# Designing an antibody Fv against a DUF2087 domain-containing protein

Target sequence: MTKSITDFQDEHGRITGWPSDRRVAHQQAILHHLRGLFESGVAYGRAEVERLLADHTTLEDPTILIPELVEGDYLATDGQTYWRADSRPGSPSAEPRG

Starting design, with each chain numbered sequentially: VH: EVQLQESGPSLVKPSQTLSLTCSVTGDSITWFSMNWIRKFPGNKLEYMGYINHRGDTNYNPSLKSRISITRDTSKNQYYLQLNSVTTEDTATYYCARSVGKGSPAYWGQGTTLTVSS VL: DVLMTQTPLSLPVSLGDQASISCRSSQSLVDSKGKIWLEWYLQKPGQSPKLLIYKASNRFSGVPDRFSGSGSGTDFTLKISRVEAEDLGVYYCFQALQNPWTFGAGTKLELK

Backbone model:
């Protein structure tokens, strides 16, 4: 069950805050929402991940979310490249984007 | 390139405390979780525990009373402390970087500890 | 603890053979969201373990396509379609669903 995140969004839908560790369910709902910025089977450099998060949050330092996305099993990484955790980076079946 | 290197004593006496360091170069440890795993004589691997990007720990229950995993983000190092060692703690100890939840993918070279009187 | 049973414990092969390694867990490794928390590792002689397969079937970065993982629930298989000399070593399965996370005893892949 995904918690509502509207209390953590501005009028443009950007994430405005990272809840305390007492609010694990809200943390997970925010991360689940943000995983939608990433397409399955696509590999992203860390700088692109940072830009995507910066564009979709108002946090002072959106990079705090990167290790959270990895710990939450939304992203995986080899240290330089990030991808959706349920897919391989550079998968042979990955579709090109138009 | 991220590199991991374990360091510490090679010989410890029973009842003493083992202290090991995992030094990380090439990236900040604030980006990932770190695991400690040991390999006994005879090739058996045992997962010991992890410390995540926030500093939260999770320990193997069989070690819970004796183990402490900590880090120093300013030195880019992780630490393993194991109290009250016995000869059963003789093993090669590895630190290993996670690449996702539950995936210690990049391991250090390991450091061998013998516990002997 | 989740017991991980690997068979065989020793697997002699000739180069070019297909090899198959079984791992059985004492409890299901599938979580409530359907994710499978089974991994395979290879430790070559004189080296540290390396991740081969995560989530039962996903090859990690840089792993050749001759490696494949399959299975769900409690029964898992790692296959090597054509064994090369660099594939020799000890293979471990590993579960990351239940604390403590546990390894199998290993399967030594070696030349006949």

All structures and binding effects here are computed predictions, not measurements.

## Heavy-chain CDR-H3 and CDR-H2

Q: True or false: compared with the baseline, initially the starting design, heavy-chain V99S changes predicted binding very little.

A: False; predicted binding deteriorates sharply. In CDR-H3, V99 packs against target T77, a strand residue, and their backbones share a hydrogen bond. The serine candidate has no reliable pose. Serine keeps the same backbone groups, so the likely problem is losing valine's nonpolar bulk.

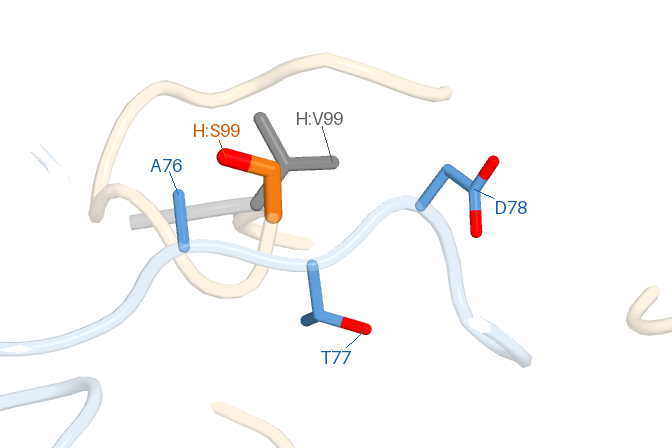
Heavy-chain V99S overlaid on the baseline pose near target A76, T77 and D78, with the old side chain gray, the new one orange and target residues blue. The close-ups each come from a single predicted structure, whose polar contacts are dashed; some don't hold up in repeat predictions, and the text doesn't count them.

Q: Up, down or flat: how does heavy-chain K101R affect predicted binding?

A: Flat. This CDR-H3 lysine rests against target D73, whereas arginine only grazes target V70, E71 and D73. Both offer a positive charge to an acidic patch, which may explain the tolerance. The baseline keeps lysine.

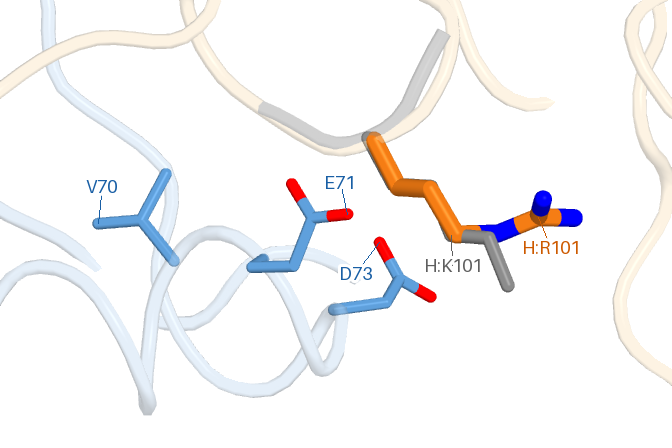
Heavy-chain K101R beside target V70, E71 and D73.

Q: Is predicted binding worse or better with heavy-chain V99T?

A: Much worse. Valine's fit against target T77 gives way to an uncertain pose. Threonine has nearly the same shape but trades a methyl for a hydroxyl, suggesting that this site needs nonpolar character and that branching alone is insufficient.

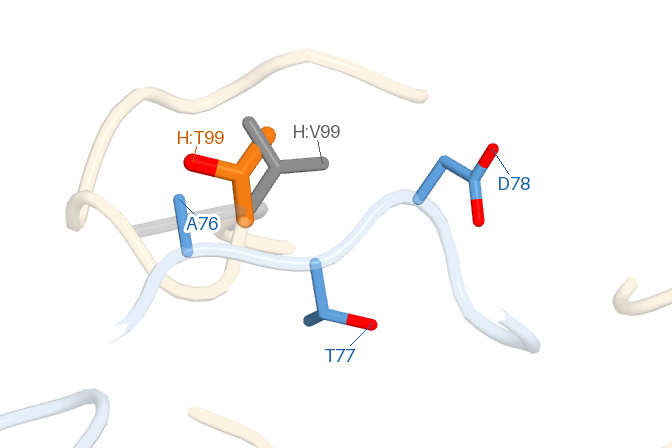
Heavy-chain V99T overlaid on the baseline pose near target A76, T77 and D78.

Q: Is binding predicted to be better after heavy-chain H53E and V99A together, or not?

A: No, it is far worse, and the pose is unreliable. In CDR-H2, H53 lies against target helix residues P67, E68 and E71 and hydrogen-bonds to E68. Glutamate would bring negative charge to that acidic surface, while alanine would offer less packing against target T77. Either substitution, or both, could be responsible.

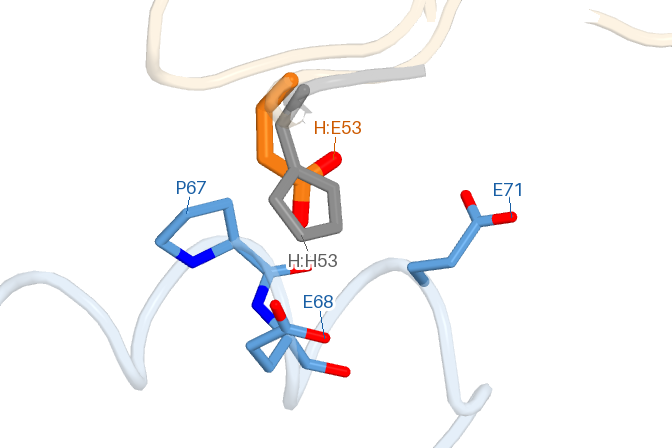
Heavy-chain H53E overlaid on the baseline pose near target P67, E68 and E71.

## Around target W83, R46 and R88

Q: True or false: light-chain F60R leaves predicted binding much as it is.

A: False; predicted binding deteriorates. F60, in CDR-L2, packs against target W83, but the arginine candidate cannot be placed with confidence. A flexible, charged side chain is probably a poor replacement for the phenyl ring, particularly with target R88 nearby.

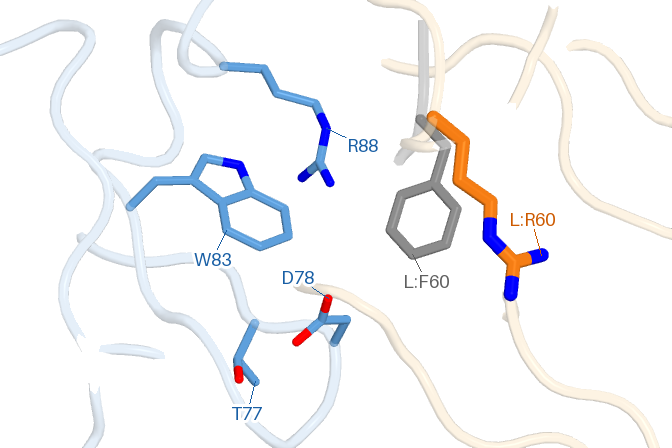
Light-chain F60R with target T77, D78, W83 and R88.

Q: Does heavy-chain D27T send predicted binding up, down or leave it flat?

A: Down. D27, in CDR-H1, forms a salt bridge with target R46. The threonine candidate has no dependable pose, plausibly because a neutral side chain cannot preserve that charge pairing.

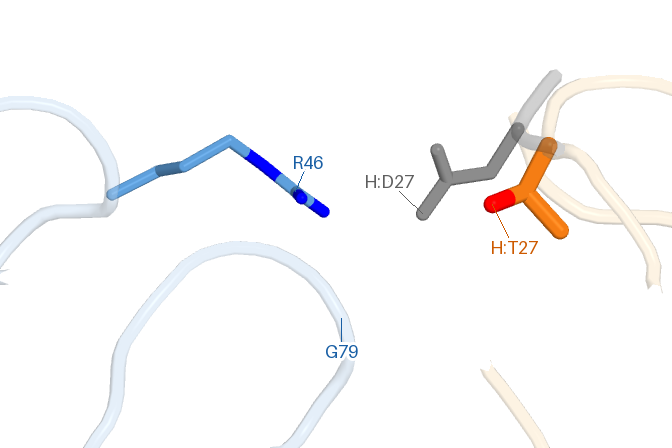
Heavy-chain D27T with target R46 and G79.

Q: Is modelled binding worse or better with light-chain N58D?

A: Better, and this candidate becomes the baseline. The CDR-L2 asparagine packs against target R88. Aspartate barely reaches that arginine, although its opposite charge may help.

Contacts also shift elsewhere. Heavy-chain R54 gains a salt bridge with target D21, and heavy-chain V99 gains packing on target D78 while losing its backbone hydrogen bond to target T77. Heavy-chain K101 stops packing on target D73, and light-chain K35 loses its hydrogen bond to that residue's backbone. The benefit may come from this wider rearrangement.

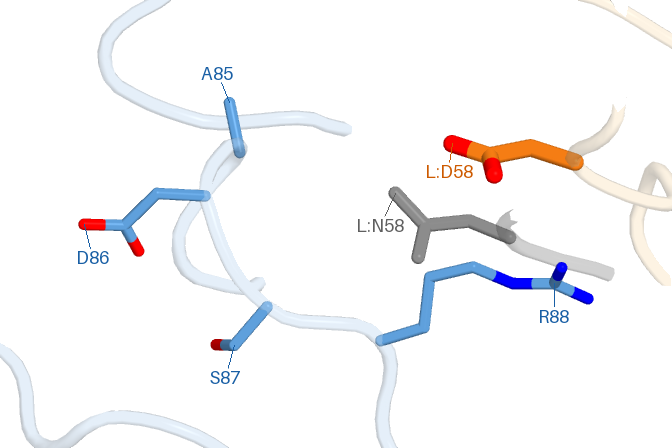
Light-chain N58D with target A85, D86, S87 and R88.

## The target D78 loop and the R46 helix

Q: Does heavy-chain R97H make predicted binding better, or not?

A: No, it makes it worse. R97, in CDR-H3, brushes target D78 and G79, while histidine makes no lasting contact. Such light contact explains little, though arginine's reach and positive charge may matter near the aspartate.

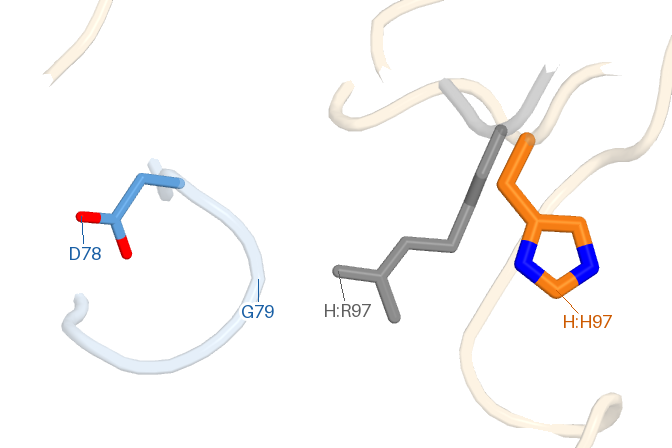
Heavy-chain R97H near target D78 and G79.

Q: True or false: heavy-chain Y106R has little effect on predicted binding.

A: False; predicted binding declines. This CDR-H3 tyrosine packs against target D78 and hydrogen-bonds to its backbone. Arginine only skims D78, so an opposite charge apparently cannot make up for the lost ring packing and hydrogen bond.

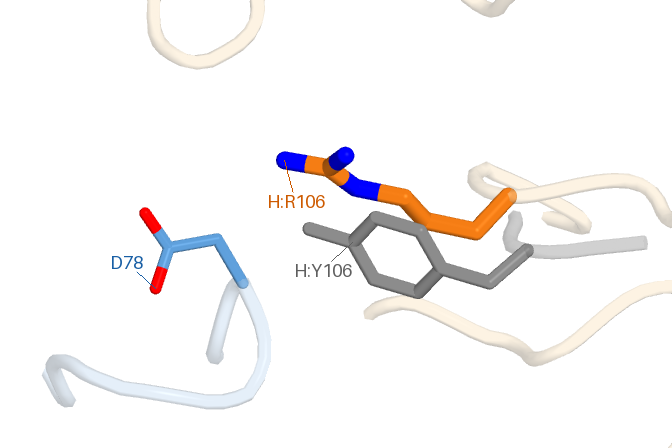
Heavy-chain Y106R beside target D78.

Q: Up, down or flat: what does heavy-chain W31L do to predicted binding?

A: Up, so L31 joins the baseline. The CDR-H1 tryptophan packs against target R46, E50, T63 and I66, whereas leucine lightly touches target R46, T63 and P67. Heavy-chain R97 also comes close to the like-charged target R46. These contacts do not explain the gain, but a smaller side chain may let the loop settle more comfortably.

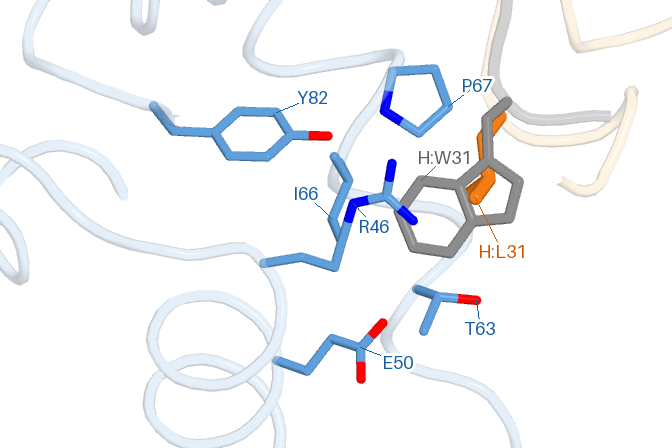
Heavy-chain W31L with target R46, E50, T63, I66, P67 and Y82.

## The acidic patch and light-chain CDR-L2

Q: Is binding expected to be worse or better with heavy-chain K101L?

A: Far worse. Lysine now only grazes target E71, and leucine makes no steady contact. Since arginine was tolerated earlier, positive charge near the acidic patch may matter more than direct packing.

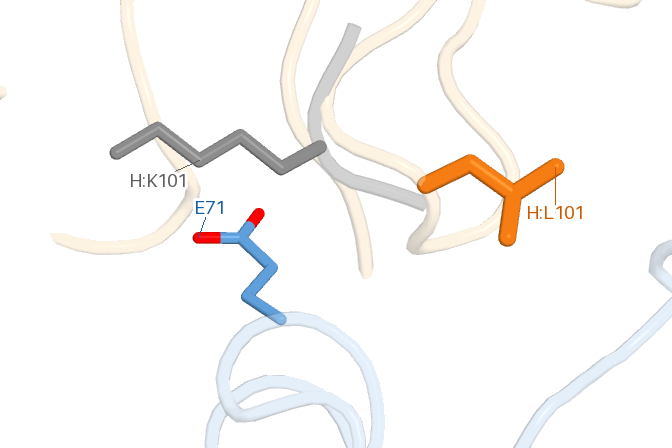
Heavy-chain K101L near target E71.

Q: Is predicted binding better after light-chain F60W, or not?

A: No, it is much worse. F60 now packs against target D78, as does tryptophan. However, the candidate loses a salt bridge that light-chain D58 makes with target R88 in the current baseline. The larger ring may disturb the seating of CDR-L2.

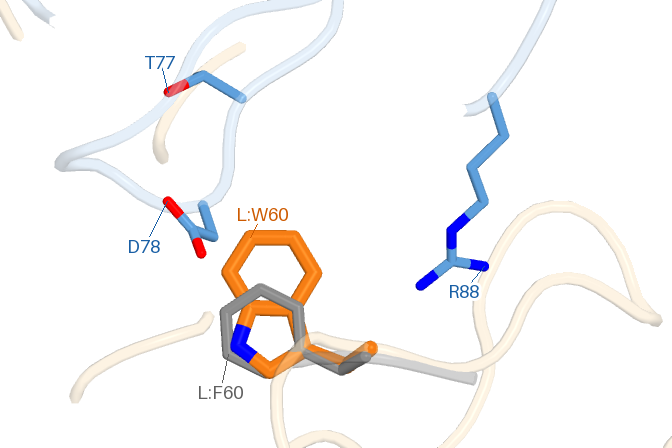
Light-chain F60W with target T77, D78 and R88.

Q: True or false: heavy-chain D27Q with light-chain S61L hardly changes predicted binding.

A: False; predicted binding falls steeply, and no trustworthy pose emerges. Glutamine lacks the charge for D27's salt bridge with target R46. In CDR-L2, S61 nestles against target D78 and hydrogen-bonds to it, which leucine's side chain cannot do. The cost of each substitution cannot be separated.

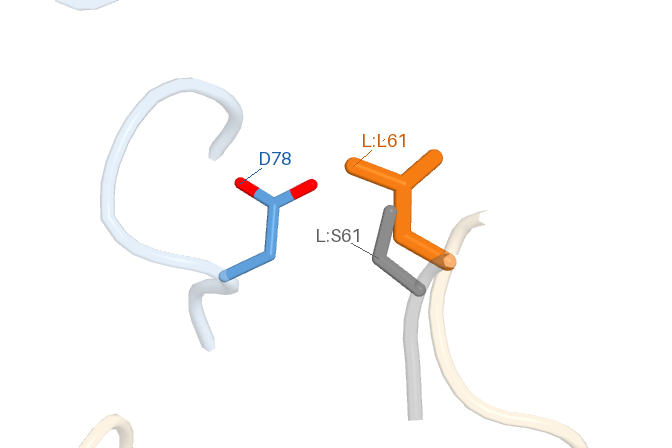
Light-chain S61L beside target D78.

## The target P67 helix and neighboring binder loops

Q: Up, down or flat: how do heavy-chain M34N and H53Y together affect predicted binding?

A: Up, and both enter the baseline. Neither methionine nor asparagine at CDR-H1 position 34 steadily contacts the target. Y53 keeps histidine's packing on target P67, E68 and E71 and its hydrogen bond to E68. The larger ring may cover the helix better, or N34 may act indirectly, but neither can be credited alone.

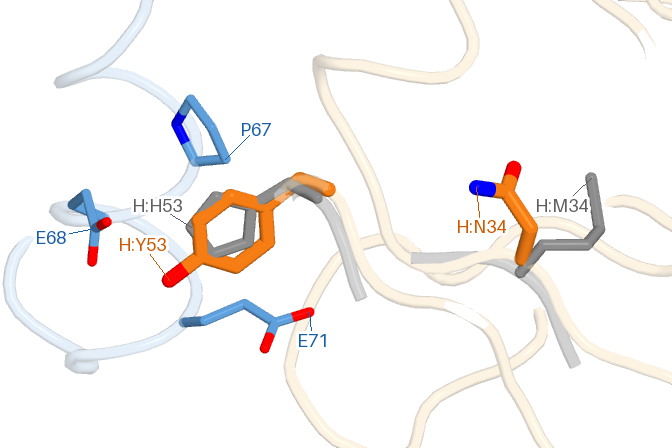
Heavy-chain H53Y and M34N with target P67, E68 and E71.

Q: Is predicted binding worse or better with heavy-chain L31F?

A: Worse. Leucine lightly touches target R46, T63, I66 and P67, and phenylalanine packs more fully against them. As with tryptophan, more contact does not help, suggesting that a rigid aromatic ring fits this site less well.

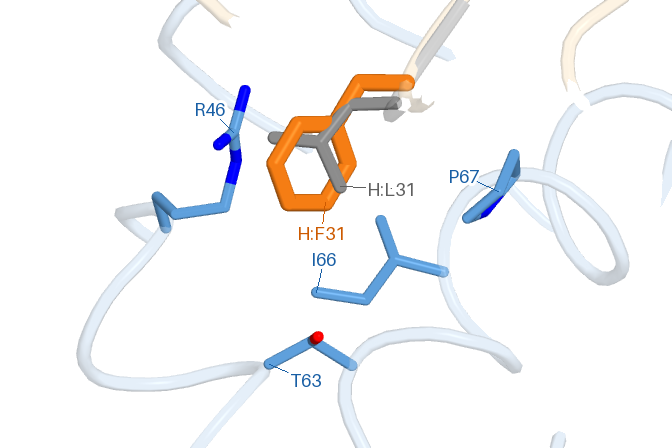
Heavy-chain L31F with target R46, T63, I66 and P67.

Q: Is modelled binding better after heavy-chain S103M, or not?

A: Not better; it is essentially unchanged. Neither side chain at this CDR-H3 position holds a contact with the target, which probably explains the indifference. Serine stays.

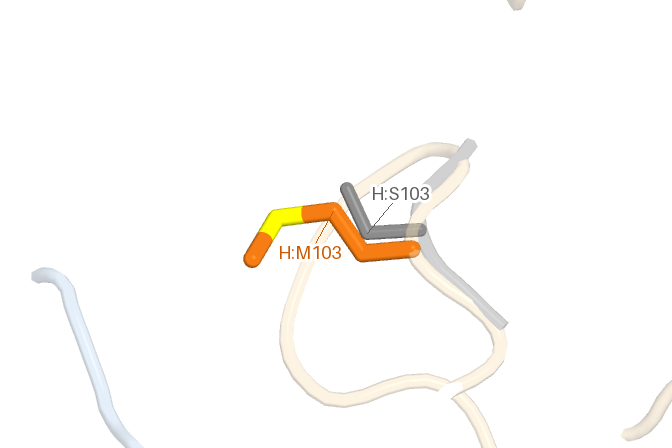
Heavy-chain S103M, with no target residue close enough to be drawn.

Q: True or false: heavy-chain L31M with light-chain K33N changes predicted binding very little.

A: True. Methionine turns leucine's light touch into packing on target R46, I66 and P67, while CDR-L1 position 33 has no stable contact before or after. This fits a tolerance for flexible nonpolar side chains at heavy-chain 31, although the two effects could offset each other. Neither substitution is kept.

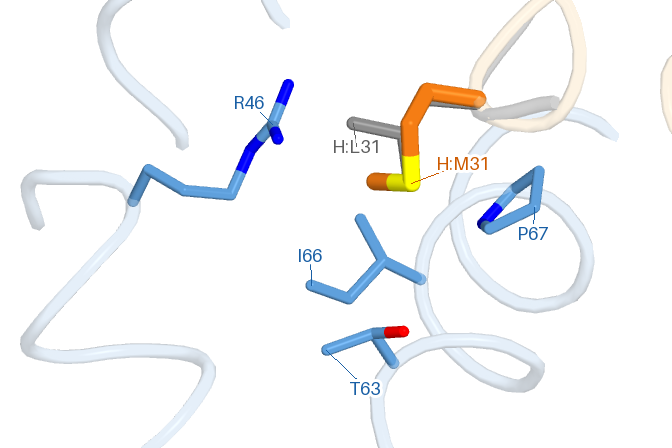
Heavy-chain L31M with target R46, T63, I66 and P67.

## The interface as a whole

The best design carries light-chain N58D and heavy-chain W31L, M34N and H53Y. It is predicted to bind far better than the starting design, with a confidently modelled interface.

Final design: VH: EVQLQESGPSLVKPSQTLSLTCSVTGDSITLFSNNWIRKFPGNKLEYMGYINYRGDTNYNPSLKSRISITRDTSKNQYYLQLNSVTTEDTATYYCARSVGKGSPAYWGQGTTLTVSS VL: DVLMTQTPLSLPVSLGDQASISCRSSQSLVDSKGKIWLEWYLQKPGQSPKLLIYKASDRFSGVPDRFSGSGSGTDFTLKISRVEAEDLGVYYCFQALQNPWTFGAGTKLELK

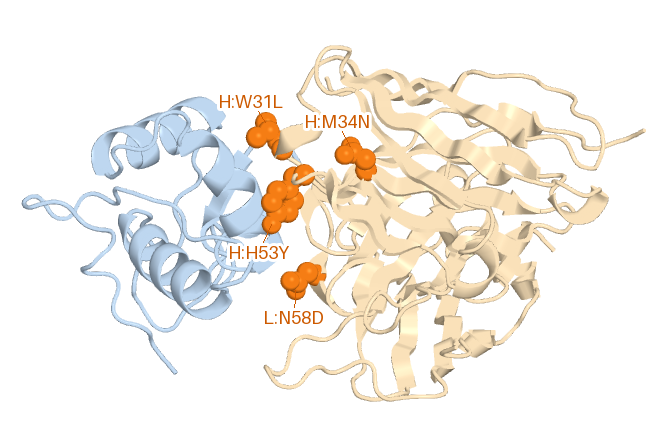
The final complex, with the target pale blue, the binder pale orange and side chains that differ from the start as orange spheres.

Around target T77 and D78, the predictions favor nonpolar valine at heavy-chain 99, tyrosine at heavy-chain 106 and phenylalanine at light-chain 60. Heavy-chain F32 adds packing and light-chain S61 a hydrogen bond, though neither is tested alone.

Along the target's P67 helix, they favor a hydrogen-bonding ring at heavy-chain 53, best seen as tyrosine together with N34, and a moderately sized aliphatic side chain at heavy-chain 31. Heavy-chain S33 supplies a hydrogen bond to target E71.

They also favor complementary charges: aspartate at heavy-chain 27 for target R46, aspartate at light-chain 58 near target R88, arginine at heavy-chain 97, and lysine or arginine at heavy-chain 101. The final model further pairs heavy-chain R54 with target D21 and E68, and light-chain K35 and K55 with target D73, although these binder positions are never varied.

The predictions argue against polar replacements for heavy-chain V99, aromatic bulk at heavy-chain 31, arginine at heavy-chain 106, arginine or tryptophan at light-chain 60, and removing the charge at heavy-chain 27, 97 or 101.